Mutating a nanobody against a maple repeat protein

The starting design was a 126-residue nanobody, numbered sequentially along its chain: DVQLVESGGGLVQAGGSLRLSCAASGFTYDLSVMYWGRQAPGKGREWVSGIIVDDGIKAYASSVKGRFTISRDNAKNTLYLQMNNLKPEDTALYYCVKRELDIRTDGQKPKNYEYWGQGTQVTVSS

Its target was the pentacotripeptide-repeat region of a PRORP domain-containing protein from Acer, possibly a single domain: MTEKGLIPETNSYTSLIAGFSRIGEMKKAWKLFNEMQWRGCSPNAVTYTCVIDGFCKLQLMDIARSLVDEMNRNNITPDVVTYNTLMAWYQRLGDFEKAHNLFIEMKKSGILPDDIICRTLGLHAGENN

The two are predicted to dock like this:
């Protein structure tokens, strides 16, 4: 706790959120995620990824997508893990258009597809796209 | 599905009070947060106060703490902001936002994660 800080630091919030997300307690993770923002602790890419991953595991894909959009609005770049998680879940659920649109978005953002992403979408890593 | 309509804004002298309302229509889900934001002319949006609907936990921006009180009437699905001791720097368009979470997988999900009202103008004269 800081000298004037009655508010937990960003890393403390992220650790709690990650813990709740890991065990599927997404109501608690989501409450902490909103609380941290309200208390002036800005979520970072790790924080967002934890919450997004938890929602994807629960198949709440519209929420996960909305949080990715929020990351971009706040100039926080989604990482490769975030894109892989979303694309794999869209593919598994049969929403191939959304998986493809994420692939395009990833490339447009300068994040090159890795071998895992290409196999997920049925693409070869060596092809020019 | 969810529509948010703000009211209660207006012109008030410094030191005065106003009570804002945000009426939400449509289905209410188990877990949601609601909050008030404001946007002063030529400035970005500022979060003012929020409430976690499920358990009533409230939070306030430091600039309004002690002067503003957020509350909610669950039966009317209405969010309130009691604003006391208003200052000219409180002048802004005040809007409400609702974030909804439904972790059930039965197809009764809200169509959108986040809903925004149009806002109500508050003007505080010096």
């Amino acid at each position: 706790m800081t000298e004037k800080g009655l508010i937990p630091e960003t890393n403390s919030y992220t650790s709690l959120i990650a813990g709740f997300s890991r065990i599927g307690e997404m109501k608690k993770a989501w409450k902490l995620f909103n609380e941290m923002q309200w208390r002036g602790c800005s979520p970072n890419a790790v924080t967002y990824t934890c919450v997004i991953d938890g929602f994807c595991k629960l198949q709440l894909m519209d929420i996960a997508r909305s949080l990715v959009d929020e990351m971009n609005r706040n100039n926080i770049t989604p990482d490769v893990v975030t894109y892989n998680t979303l694309m794999a879940w869209y593919q598994r659920l049969g929403d191939f258009e959304k998986a493809h649109n994420l692939f395009i978005e990833m490339k447009k953002s300068g994040i090159l597809p890795d071998d895992i992403i290409c196999r997920t979408l049925g693409l070869h890593a060596g092809e020019n796209n | 599905d969810v529509q948010l309509v703000e009211s209660g804004g207006g012109l008030v002298q410094a030191g005065g009070s106003l009570r804002l309302s945000c009426a939400a229509s449509g289905f209410t889900y188990d877990l949601s947060v609601m909050y008030w934001g404001r946007q002063a002319p030529g400035k970005g949006r500022e979060w003012v106060s929020g409430i976690i609907v499920d358990d009533g936990i409230k939070a306030y921006a430091s600039s309004v703490k002690g002067r503003f009180t957020i509350s909610r009437d669950n039966a009317k699905n209405t969010l309130y902001l009691q604003m006391n001791n208003l200052k000219p720097e409180d002048t802004a368009l005040y809007y409400c936002v609702k974030r909804e979470l439904d972790i059930r997988t039965d197809g009764q999900k809200p169509k959108n994660y986040e809903y925004w009202g149009q806002g109500t103008q508050v003007t505080v004269s010096s």

The structures were computed, and every binding outcome was judged from them rather than measured.

The nanobody sat on a mostly helical surface. Its Leu31, Val33, Arg99, Leu101 and Tyr113 surrounded target Trp30, while Val33, Trp47, Ile52 and Ala59 gathered around target Trp38. Binder Asp54 and Asp55 formed salt bridges with target Lys31. This design was the first baseline.

With G50H+R99L, binding was predicted to be poorer. Gly50 in CDR2 had only grazed target Trp38, but Arg99 in CDR3 had packed on target Trp30, hydrogen-bonded to Asn34 and paired with Glu70. Leucine can supply neither polar interaction, a plausible cost, although the mutant had no reliable pose to inspect.

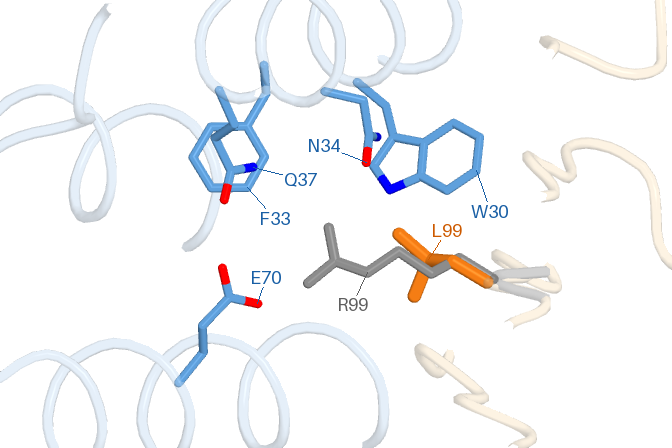
R99L near target Trp30, Asn34 and Glu70, with the mutant laid onto the earlier pose (old side chain gray, new orange, target residues blue). Dashes in these pictures mark polar contacts in a single prediction; the text follows the consensus of the predictions, so the two can differ.

Placed in the baseline, Y35I+I103V shifted predicted binding unfavorably. Tyr35 in CDR1 had brushed target Trp38, and Ile103 in CDR3 had rested on target Lys27 and Leu60. Both replacements were smaller and may have lacked reach, but the mutant's placement was too uncertain to tell.

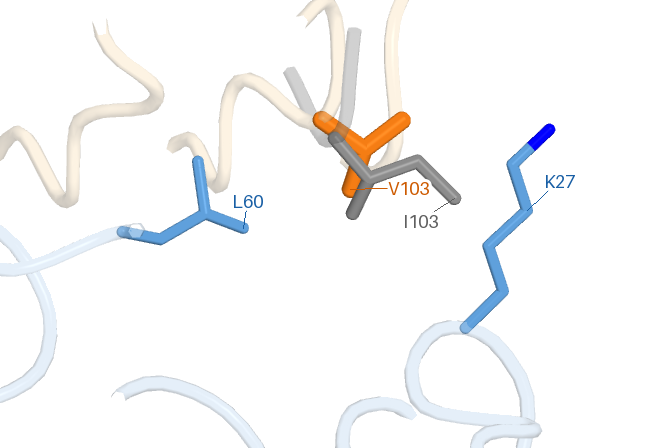
I103V near target Lys27 and Leu60, with the mutant laid onto the earlier pose.

For L31F+A59V, predicted binding went up. In CDR1, Phe31 kept leucine's contacts with target Lys27 and Trp30, left Lys31, and reached Met26 and Phe55, suggesting that the broader ring suited this hydrophobic patch. In CDR2, Val59 added target Arg39 to alanine's contact with Trp38. Binder Asp54 also gained a salt bridge to target Lys27. Either mutation could have been responsible, and both entered the baseline.

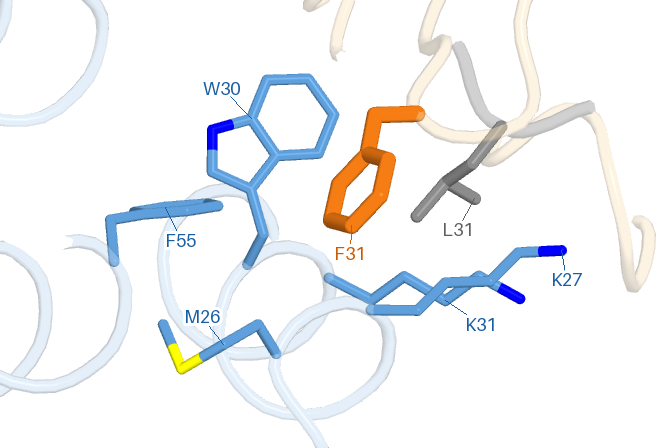
L31F among target Met26, Lys27, Trp30, Lys31 and Phe55.

Given V33L+R99T, the mutant was expected to fall far short of the baseline in binding. No dependable pose emerged. Val33 in CDR1 had nestled against target Trp30, Asn34 and Trp38, where leucine might have been crowded. Threonine at 99 could not replace arginine's salt bridge to target Glu70.

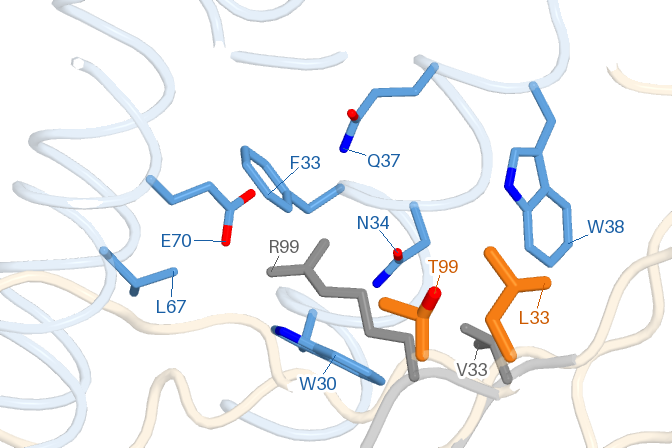
V33L+R99T near target Trp30, Asn34, Trp38 and Glu70, with the mutant laid onto the earlier pose.

Predicted binding dropped with F31Y+I51L. Tyrosine added a hydroxyl to the ring that had lain against target Met26 and Phe55, perhaps unwelcome in such nonpolar surroundings. Ile51 in CDR2 had scarcely met target Trp38. Without a trustworthy pose, the two effects remained unresolved.

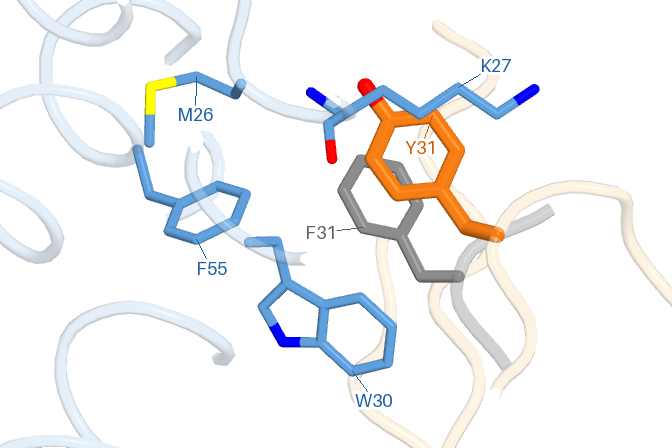
F31Y beside target Met26, Lys27, Trp30 and Phe55.

With R99S+D102T, binding was likely to be far poorer, and the mutant could not be placed with confidence. Asp102 in CDR3 had made only glancing contact with target Ile63. Suspicion fell more on losing Arg99, since serine had neither the length to cover target Trp30 nor the charge to pair with Glu70.

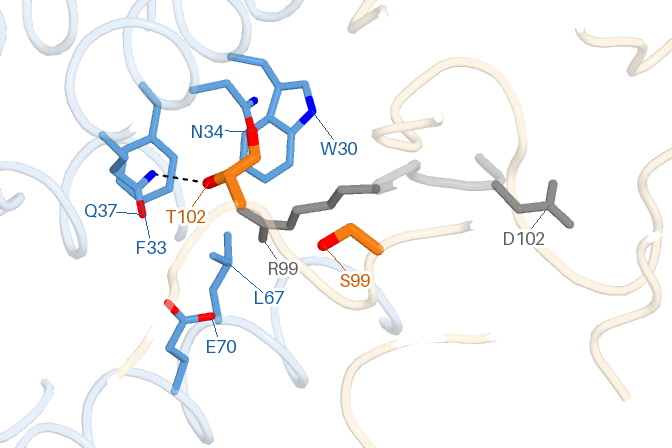
R99S+D102T with target Trp30, Asn34 and Glu70.

Introducing G50D+I52N shifted predicted binding favorably. Where glycine had offered almost nothing, Asp50 packed against and hydrogen-bonded to target Trp38 and formed a salt bridge with Arg39, despite the like charge of target Glu35 nearby. In CDR2, Asn52 gave up isoleucine's packing on target Lys31 and Trp38, while framework Trp47 gained target Ile7 and Arg39. The new contacts apparently outweighed the losses, and this mutant became the baseline.

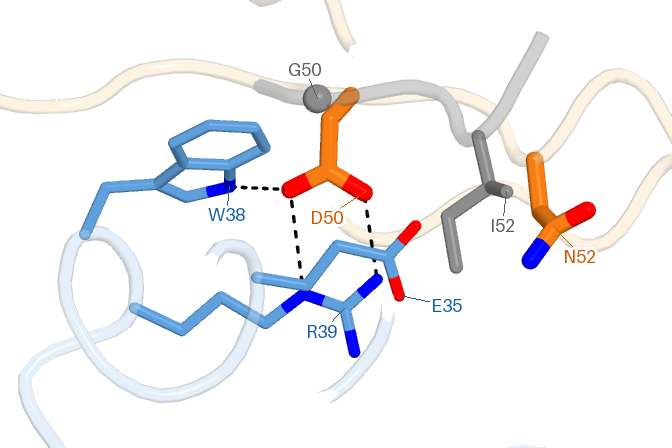
G50D+I52N near target Glu35, Trp38 and Arg39, with the old binder laid onto the new pose.

For V59A+K111A, predicted binding went down. Alanine at 59 only skimmed target Arg39, on which valine had packed. In CDR3, Lys111 had held no steady contact, and its replacement just grazed target Trp30. The pose shifted and binder Phe31 lost target Met26, Trp30 and Phe55, so the cost may have come largely from that displacement.

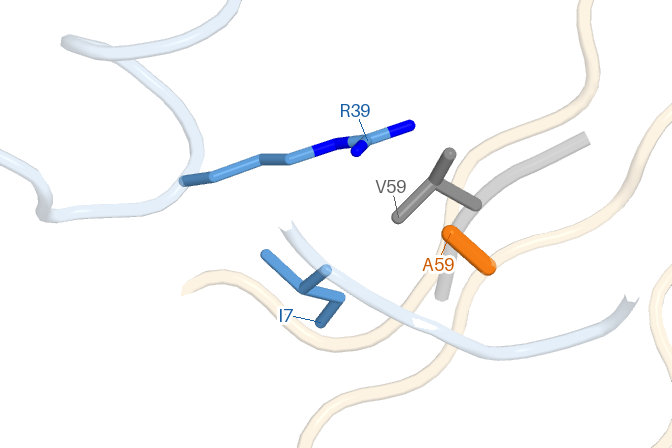
V59A beside target Ile7 and Arg39.

Given Y35L+N52L, binding was expected to fall well below the baseline, and no convincing pose was found. Tyr35 had by then been packing on target Trp38, and leucine may have been a poor substitute for its ring. Asn52 had lacked a steady partner, so its contacts offered no explanation.

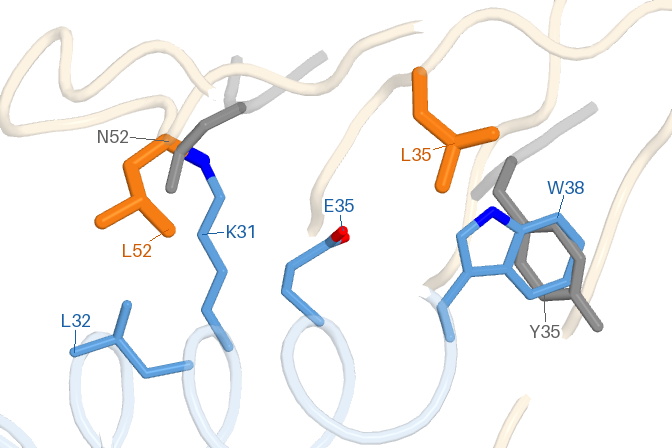
Y35L+N52L near target Lys31, Glu35 and Trp38.

Predicted binding rose with P110S+N112I, both in CDR3. Asn112 had hardly touched target Trp30, whereas Ile112 packed against Trp30, Ile63, Ser66 and Leu67, a largely nonpolar surface that plausibly favored isoleucine. Ser110 kept proline's contact with target Ile63 and replaced packing on Asp62 with a backbone hydrogen bond. Binder Lys109 also settled against target Asp62. Both mutations were carried into the baseline.

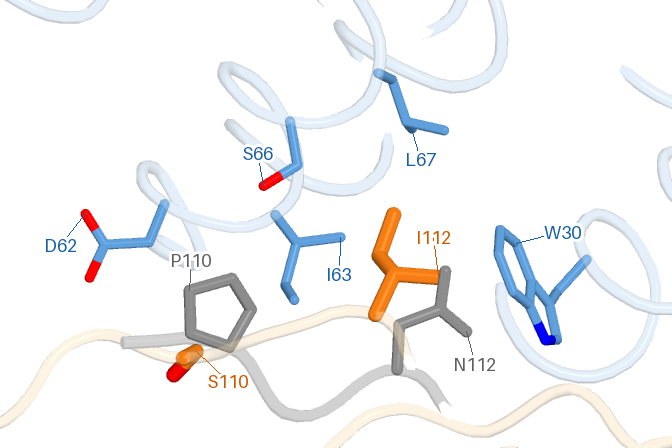
P110S+N112I with target Trp30, Asp62, Ile63, Ser66 and Leu67.

With I103L+I112M, binding was likely to be poorer. Leu103 still packed on target Leu60, but Met112 lost target Trp30 while retaining Ile63, Ser66 and Leu67. Binder Phe31 also lost a backbone hydrogen bond to target Trp30. A looser hold on that tryptophan seemed the likeliest cause.

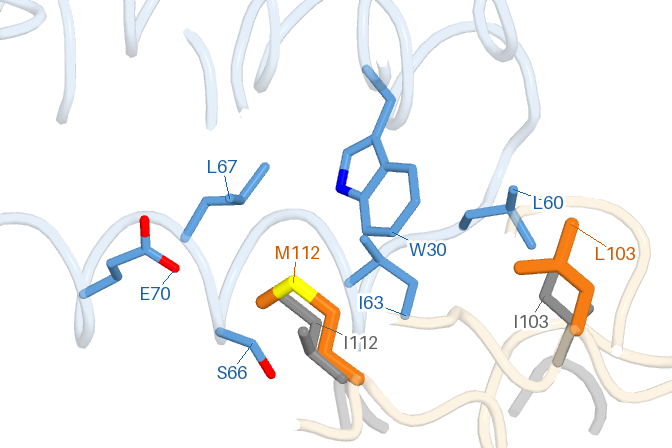
I103L+I112M with target Trp30, Leu60, Ile63, Ser66 and Leu67.

Placed in the baseline, Y35K+D50N left predicted binding about where it was, and the pair was not kept. Both new residues still packed on target Trp38. Asn50 gave up the salt bridge to target Arg39 but also removed the like charge near Glu35, and these effects may have offset each other. Binder Asp30 gained a salt bridge to target Lys27.

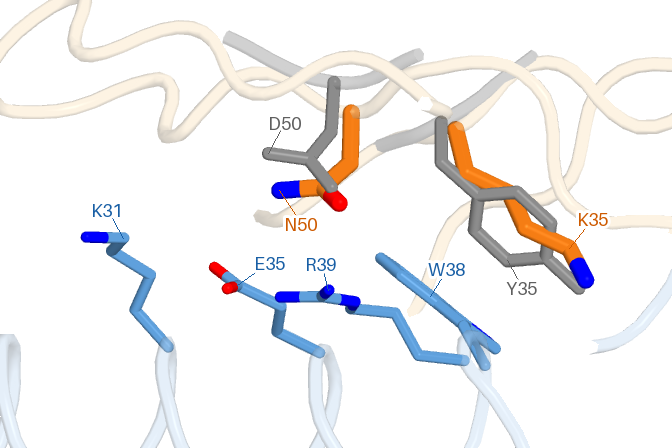
Y35K+D50N near target Glu35, Trp38 and Arg39.

For Y35W+I112L, predicted binding went down. Trp35 packed on target Trp38 as tyrosine had. Leu112 held target Trp30 and Leu67 but lost Ile63 and Ser66, hinting that isoleucine's shape mattered as well as its hydrophobicity. Binder Val33 also lost target Lys31.

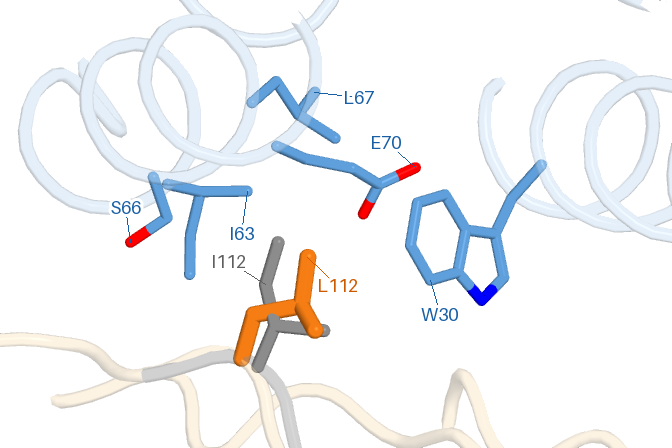
I112L beside target Trp30, Ile63, Ser66 and Leu67.

Given L101V+S110Y, the mutant was expected to bind far less well than the baseline. In CDR3, the shorter Val101 kept target Trp30 and Ile63 but no longer reached Phe55. Tyr110 packed on target Leu60 and Ile63 but lacked the backbone hydrogen bond to Asp62. Either loss could have contributed.

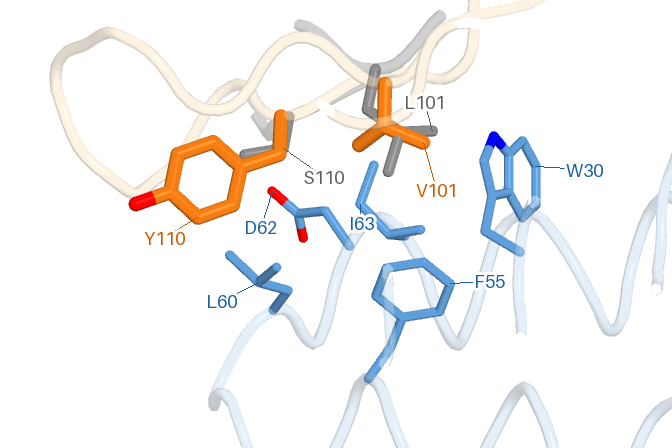
L101V+S110Y with target Trp30, Phe55, Leu60, Asp62 and Ile63.

Predicted binding dropped sharply with F31M+D50G. Met31 stayed on target Lys27 and Trp30 but missed Met26 and Phe55, while Gly50 gave up packing on target Trp38 and the salt bridge to Arg39. The pose shifted, and its new contacts apparently could not compensate for weakening both patches.

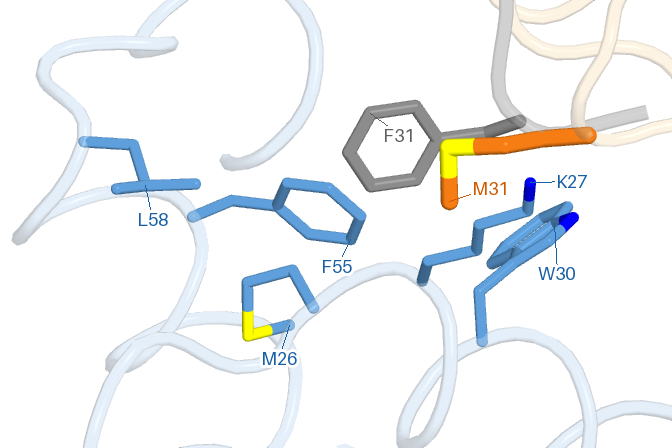
F31M among target Met26, Lys27, Trp30 and Phe55.

With I103V+S110I, binding was likely to be much poorer. Val103 barely reached target Leu60. Ile110 packed on target Asp62 and Ile63 without the backbone hydrogen bond, and binder Lys109 and Ile112 lost target Asp62 and Ile63, respectively. Bulk at 110 may have disturbed this stretch of CDR3.

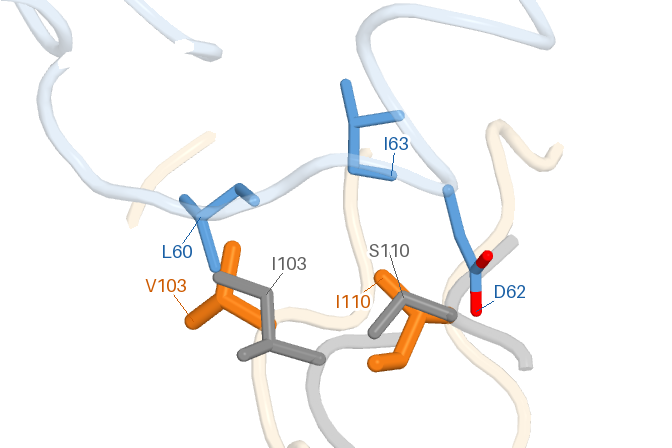
I103V+S110I beside target Leu60, Asp62 and Ile63.

The best design carried L31F+G50D+I52N+A59V+P110S+N112I. It had a confidently modelled interface and was predicted to bind far better than the start: DVQLVESGGGLVQAGGSLRLSCAASGFTYDFSVMYWGRQAPGKGREWVSDINVDDGIKVYASSVKGRFTISRDNAKNTLYLQMNNLKPEDTALYYCVKRELDIRTDGQKSKIYEYWGQGTQVTVSS

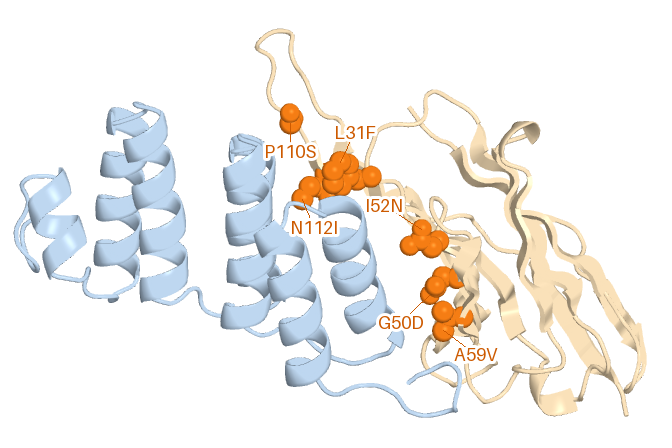
The final complex, with the target pale blue, the binder pale orange and side chains differing from the start as orange spheres.

Since mutations came in pairs, preferences at single positions remained inferences. The predictions favored surrounding target Trp30 with nonpolar side chains: binder Phe31 reaching target Met26 and Phe55, Leu101 reaching Phe55 and Ile63, and Ile112 covering Ile63, Ser66 and Leu67. They also favored the long, positive Arg99 spanning target Trp30, Asn34 and Glu70, Ile103 on target Leu60, and a small Ser110 with its backbone bonded to target Asp62.

Around target Trp38 and Arg39, they favored packing from binder Val33, Tyr35, Trp47 and Val59, with Asp50 between the target's tryptophan and arginine, although Lys35 and Asn50 together did about as well. The changes to avoid, each seen in a pair predicted to bind worse, were replacing Arg99, putting tyrosine or methionine at 31, shortening 59, 101 or 103, adding bulk at 110, and exchanging Ile112 for leucine or methionine.